Mutating a minibinder against a DUF2087 domain-containing protein

The target was a DUF2087 domain-containing protein from a Bacillota bacterium.

Target sequence: MMDLLRQELKDYMDSEDRLLVWPCGRRYRDLALEYIASKFETGRSYTLQEVNAIINRFHSFDQAAMLRSELFENGLLDCTSDGSEYWKVGP

Starting binder sequence: MKSLREKVREELEKLREEAKNDPAKQKAYEALLKFLDSIKEERDIFYELKDYKGELLPKSSKEDKEAVKEFIKEVNKAMNRLKKEEREAQ

Here is the predicted structure of the unmutated complex.
């Protein structure tokens, strides 16, 4: 899974495992979100700042808030109503 | 006091001058500067630049991919620095 995601995204990636761009097109945007989601551990709770730190490790265009919103809207992350706690959506 | 658009323009023009010995980068920066001028609202600049950069790689040839990546890395570095400076000036 991880190696296939990285390989499919390779044209959009730098040598430090960061997305260089928000891709054009739904297919590559979905892959980019799956790639970022793969960096979260199932069964772990995160603060907003921890979520942003992980997202910022894996992209280089300073859009962590947008990416976090996309992860939530696509059902890859979930959070409490007050935003105090985030977690990766299973399995 | 310089507007956000003028600050972005100055950074991109600096990058273009630094690339003076690279005709492909010169052309890429000229196109990006024209795109900047097409953005109606200054508050949308960084959002619109994000989408512009996302379209470059699918449009590039196999032979040009690495050069386009290098161009994007240069633009990201400059825009990230400017966004940080704008946040700190608030």
């Amino acid at each position: 899974m991880m190696d296939l995601l990285r390989q499919e995204l390779k044209d959009y990636m730098d040598s430090e495992d960061r997305l260089l761009v928000w891709p054009c097109g739904r297919r590559y945007r979905d892959l980019a979100l799956e790639y970022i989601a793969s960096k979260f551990e199932t069964g772990r709770s995160y603060t907003l700042q921890e979520v942003n730190a992980i997202i910022n490790r894996f992209h280089s265009f300073d859009q962590a808030a947008m990416l976090r919103s996309e992860l939530f809207e696509n059902g890859l992350l979930d959070c409490t109503s007050d935003g105090s706690e985030y977690w990766k959506v299973g399995p | 006091m310089k507007s956000l658009r003028e600050k972005v323009r100055e950074e991109l023009e600096k990058l273009r001058e630094e690339a003076k010995n690279d005709p492909a980068k010169q052309k890429a920066y000229e196109a990006l500067l024209k795109f900047l001028d097409s953005i109606k609202e200054e508050r949308d600049i960084f959002y619109e630049l994000k989408d512009y950069k996302g379209e470059l790689l699918p449009k590039s040839s196999k032979e040009d991919k690495e050069a386009v990546k290098e161009f994007i890395k240069e633009v990201n570095k400059a825009m990230n620095r400017l966004k940080k400076e704008e946040r700190e000036a608030q």

All structures, and the effect of every mutation, were computationally predicted rather than measured.

With N76L, the binder's predicted affinity for the target fell sharply. Asn76, on binder helix 4, had hydrogen-bonded to target Ser60 and to the backbone at Leu20 and Ser60, while resting against Ser60 and Phe61. The mutant could not be placed reliably on the target. Leucine is similar in size but has no amide, so the lost hydrogen bonds were the likely cause.

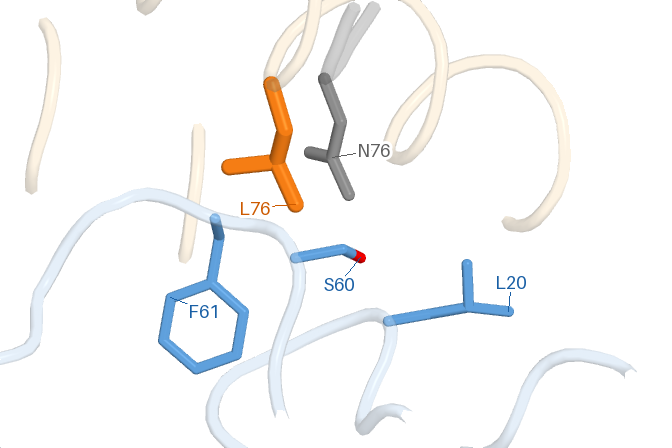
N76L overlaid on the earlier pose, with the old side chain gray, the new one orange, and target Leu20, Ser60 and Phe61 blue. Here and below, any dashes link polar atoms that lie close in one sampled model; the text counts only contacts that most of the models share.

G54E was predicted to render the binder far less potent at binding than the current lead, still the starting design. Gly54, on binder helix 3, had formed a backbone-to-backbone hydrogen bond with target Cys24, and with glutamate no dependable complex emerged. Glycine lets two backbones approach closely, and there was probably little room for a side chain.

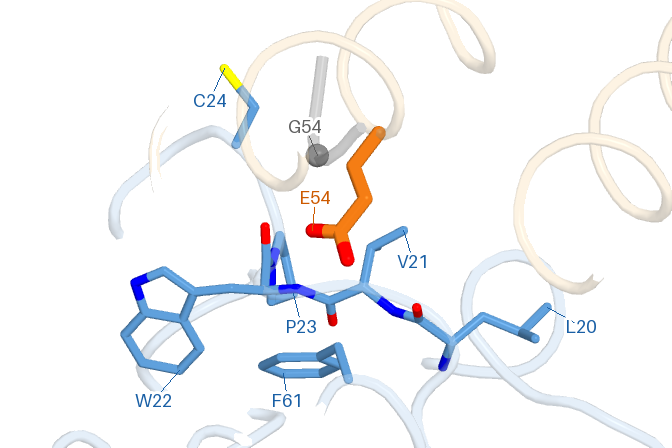
G54E overlaid on the earlier pose, with target Leu20, Val21, Trp22, Pro23, Cys24 and Phe61.

The computed affinity conferred by G54A+N76Q trailed that of the current lead by a wide margin, and the binding arrangement became uncertain. Alanine may have crowded the target loop at Cys24, while the longer glutamine may have carried its amide past target Leu20 and Ser60. Their effects could not be separated.

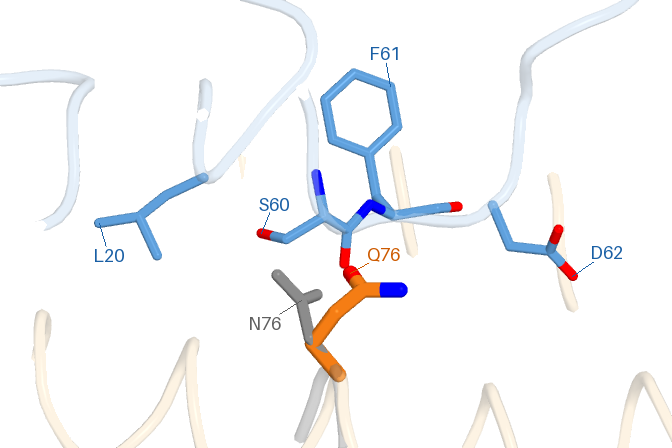
N76Q overlaid on the earlier pose, with target Leu20, Ser60, Phe61 and Asp62.

Against the current lead, R87A was predicted to give a poorer binder. Arg87, on binder helix 4, had formed a salt bridge with target Asp62. Alanine has neither the charge nor the reach for that pairing, which may explain why this design found no convincing position on the target.

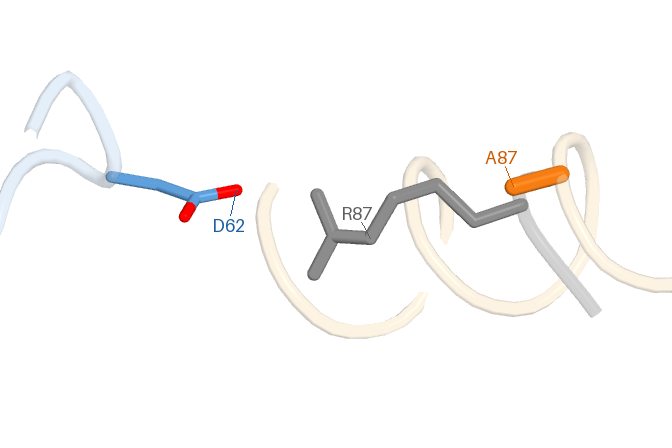
R87A with target Asp62.

Once N80H was introduced, modelled binding became weaker. Asn80, on binder helix 4, had hydrogen-bonded to the backbone of target Ser60 and lain against Asp62. The new complex was too uncertain to interpret, but a bulkier histidine ring plausibly could not reproduce the small amide's bonding geometry.

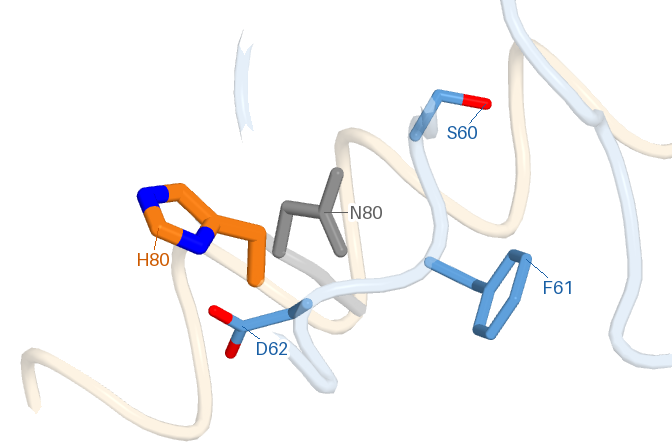
N80H with target Ser60, Phe61 and Asp62.

The predicted grip of the K83G design on the target tightened, and it became the current lead. Lys83, on binder helix 4, had engaged target Asp62 through packing, a salt bridge and a hydrogen bond to its backbone. Glycine made no lasting contact, so the contacts did not explain the gain. A well-connected residue can evidently be dispensable.

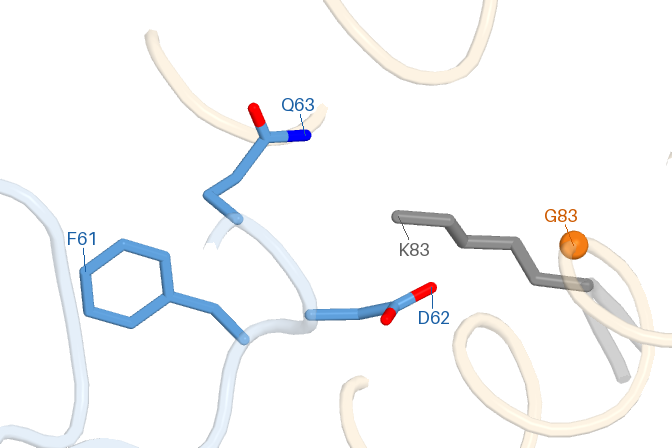
K83G with target Phe61, Asp62 and Gln63.

With K50Y, computed affinity dropped below that of the K83G lead. Lys50, on binder helix 3, had packed against target Trp22, Phe61, Gln63 and Met66, whereas tyrosine retained only Gln63. Lysine's flexible hydrocarbon stem apparently fitted this largely nonpolar patch better than a rigid ring did.

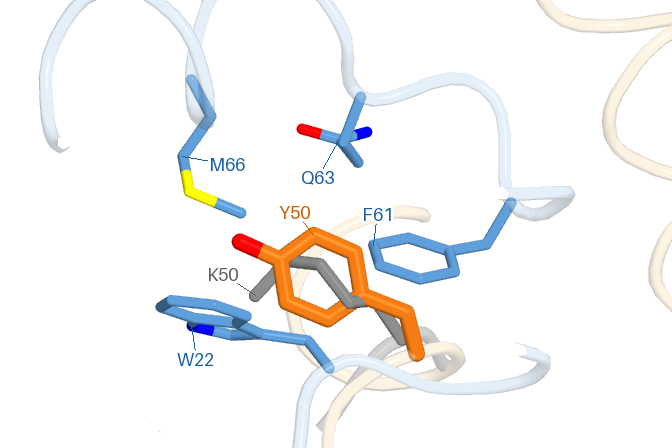
K50Y with target Trp22, Phe61, Gln63 and Met66.

K69E+I72R was predicted to make the binder much less potent at binding than the current lead. On binder helix 4, Lys69 had hydrogen-bonded to the backbone of target Lys10 and Met13 and touched Asp11 and Leu20, while Ile72 had covered target Leu20 and Val21. No reliable complex remained. Glutamate cannot donate those bonds and might repel Asp11, and arginine would bring charge to a hydrophobic surface. Either or both could have been responsible.

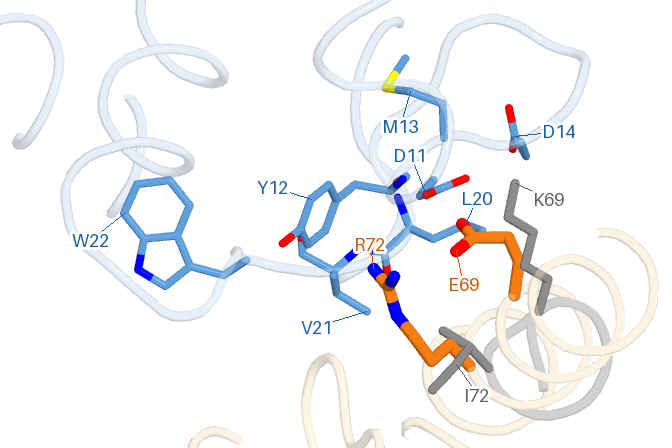
K69E+I72R overlaid on the earlier pose, with target Asp11, Tyr12, Met13, Asp14, Leu20, Val21 and Trp22.

The predicted affinity conferred by E48R+S60T exceeded that of the current lead, and both mutations were carried forward with K83G. Neither binder position, 48 on helix 3 or 60 in a loop, touched the target consistently before or after. Elsewhere, binder Lys65 gained packing against target Asp11, and binder Asn80 against target Phe61. This suggested an indirect adjustment of the fit, which could not be credited to either mutation alone.

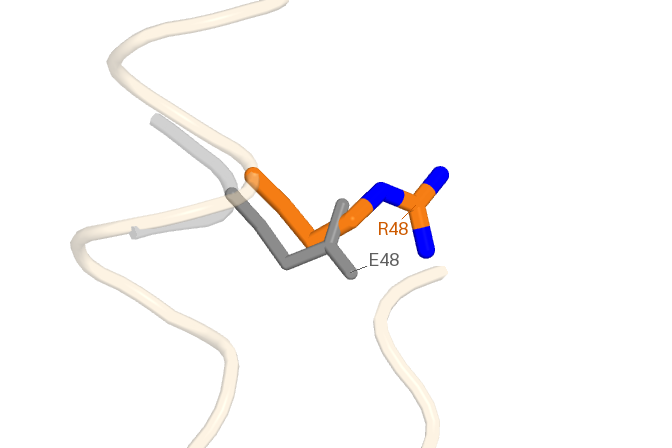
E48R, with no target residue near enough to draw.

Compared with this updated lead, N80R+R87H was predicted to leave a far poorer binder. Binder Asn80 had bonded to the backbone of target Ser60 and packed against Phe61 and Asp62, and binder Arg87 had paired with Asp62. The mutant had no trustworthy placement. Arginine was probably too long for the first role, and histidine too short and too seldom charged for the second, although their shares of the loss were unknown.

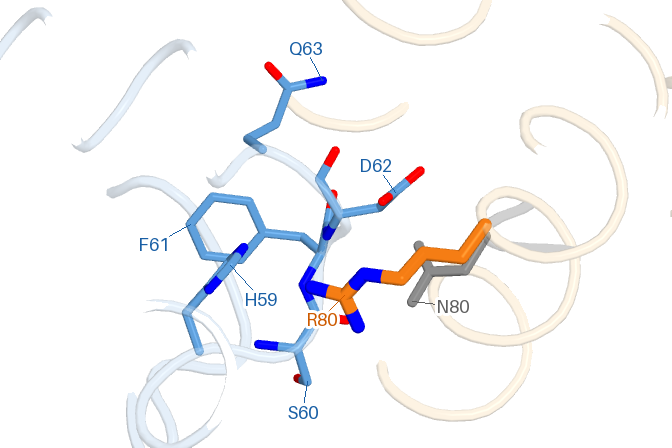
N80R overlaid on the earlier pose, with target His59, Ser60, Phe61, Asp62 and Gln63.

Once G54F was introduced, the design became a much weaker binder in the prediction. In the current lead, binder Gly54 only grazed target Tyr12 and the stretch from Val21 to Cys24. Phenylalanine left the binding mode unresolved. Since both an acidic and an aromatic replacement had fared badly, lack of space was the simplest explanation.

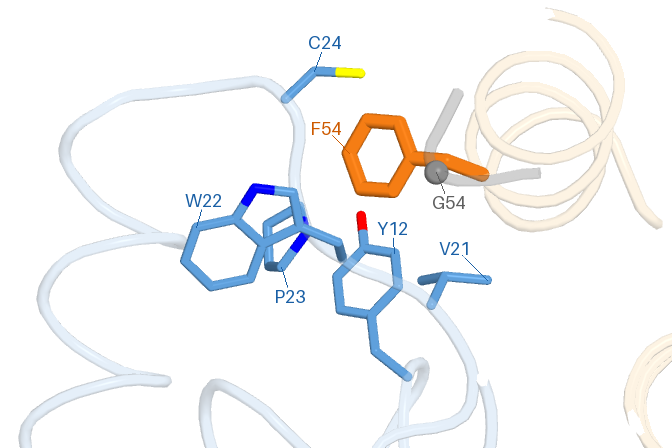
G54F with target Tyr12, Val21, Trp22, Pro23 and Cys24.

The modelled grip of the N76G design loosened greatly. Glycine removed the binder amide that had bonded to target Leu20 and Ser60 and leaned on Phe61, and no credible complex was found. Glycine can also destabilize a helix, but helix-friendly leucine had fared badly too, pointing to the missing hydrogen bonds as the shared cause.

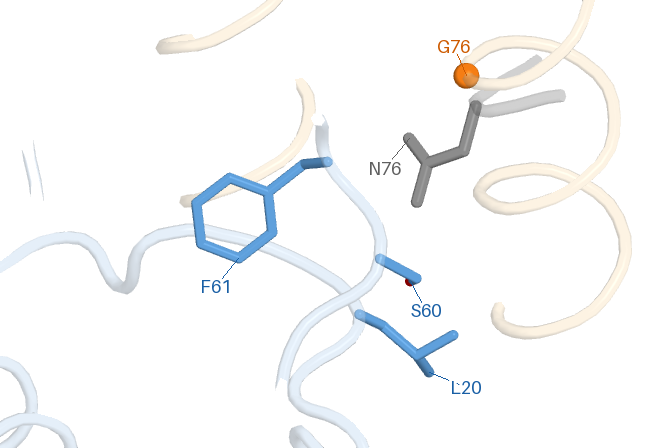
N76G with target Leu20, Ser60 and Phe61.

With Y47D, predicted affinity rose, and the mutation joined E48R, S60T and K83G in the current lead. Neither tyrosine nor aspartate at this position on binder helix 3 kept a persistent contact with the target. The contacts therefore offered no reason why exchanging an aromatic ring for a small acid helped.

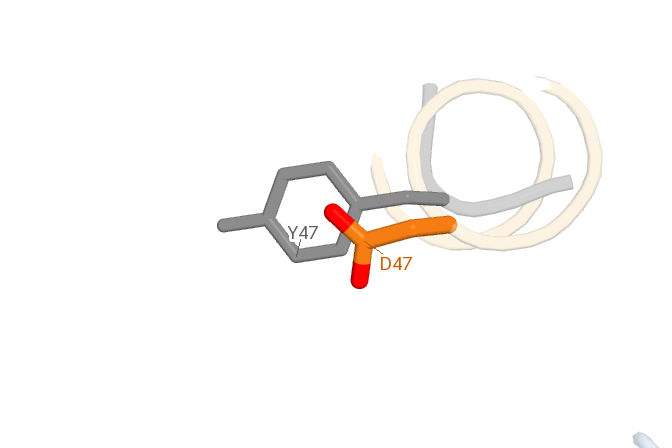
Y47D, with no target residue near enough to draw.

K69M was expected to render the binder far less potent at binding than the current lead. Binder Lys69 had hydrogen-bonded to the backbone of target Lys10 and Met13 while lying against Asp11 and Leu20, and the mutant could not be positioned with confidence. Methionine keeps a long, flexible chain but lacks the charged amino group, suggesting that packing alone was insufficient here.

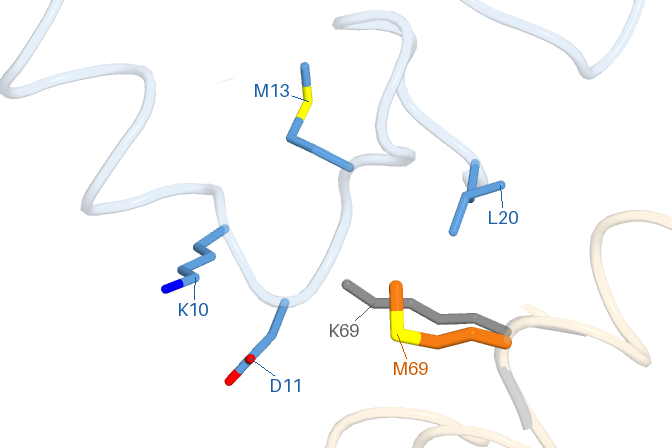
K69M with target Lys10, Asp11, Met13 and Leu20.

The computed affinity conferred by K53L fell far short of the current lead's. Lys53, on binder helix 3, had only brushed target Val21 and Phe61, and leucine brushed Val21 alone. However, binder Leu57 lost its packing against target Val21, and binder Asn76 lost a hydrogen bond to target Ser60. A seemingly peripheral residue may thus have helped keep the main contacts aligned.

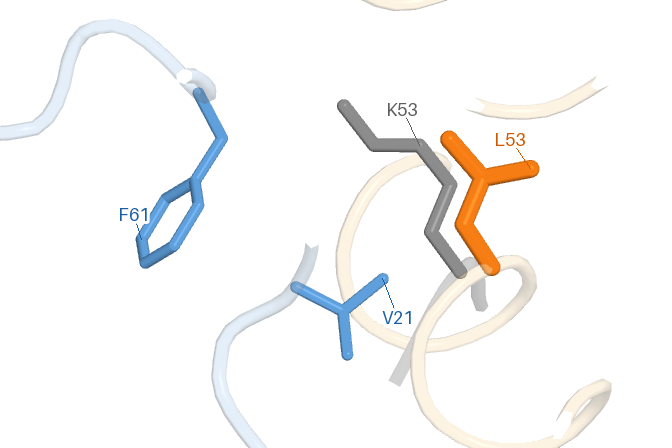
K53L with target Val21 and Phe61.

Against the current lead, D51M+G54L was predicted to produce a much poorer binder. On binder helix 3, Asp51 had formed a salt bridge with target Arg29, and Gly54 had skimmed the target loop from Val21 to Cys24. The mutant showed no well-defined binding mode. Crowding by leucine would match the earlier results at position 54 and might have sufficed, so the cost of losing the salt bridge remained unknown.

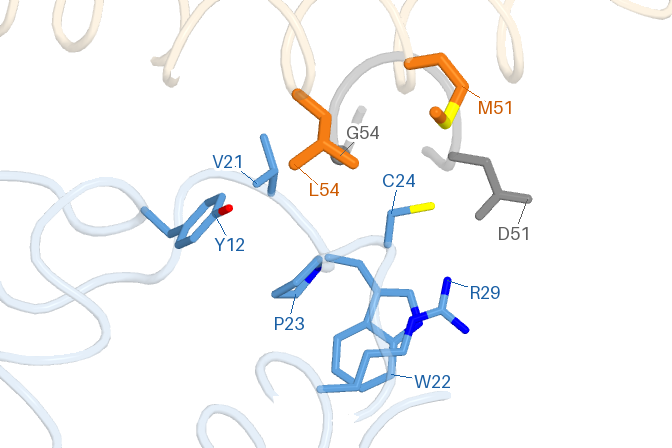
D51M+G54L with target Tyr12, Val21, Trp22, Pro23, Cys24 and Arg29.

The best design overall was Y47D+E48R+S60T+K83G. It was predicted to bind far better than the starting design, with a confidently modelled interface, although none of its mutated residues held a steady contact with the target.

Final binder sequence: MKSLREKVREELEKLREEAKNDPAKQKAYEALLKFLDSIKEERDIFDRLKDYKGELLPKTSKEDKEAVKEFIKEVNKAMNRLGKEEREAQ

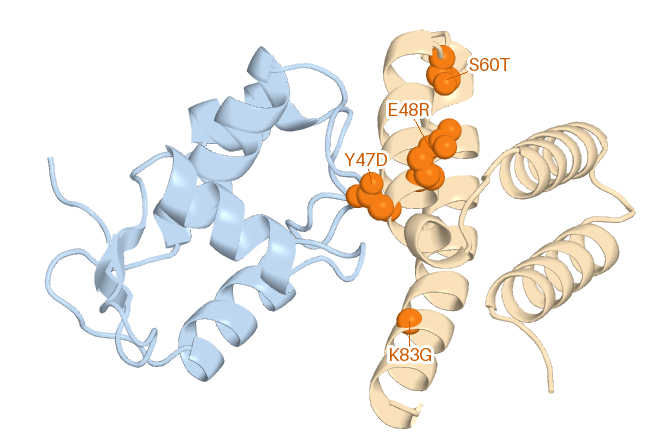
The whole final complex, with the target pale blue, the binder pale orange, and side chains that differ from the start as orange spheres.

For this target, the predictions favored a binder whose helix 4 offered hydrogen bonds to the target's backbone: lysine at 69 for target Lys10 and Met13, asparagine at 76 for Leu20 and Ser60, and asparagine at 80 for Ser60. They also favored arginine at 87 opposite target Asp62. On helix 3, they preferred a flexible lysine at 50 against target Trp22, Gln63 and Met66, lysine over leucine at 53, and glycine at 54 beside the Cys24 loop.

Binder Leu57, Pro58, Ile72 and Lys73 supplied packing across target Tyr12, Leu20 and Val21, and binder Asp51 complemented target Arg29, but none of these was tested alone. The predictions argued against bulk at binder position 54, rings at 50 or 80, and removal of the polar groups at 69, 76 or 87. They favored keeping that contact surface intact, with Asp47, Gly83 and the pair Arg48 and Thr60 elsewhere in the binder.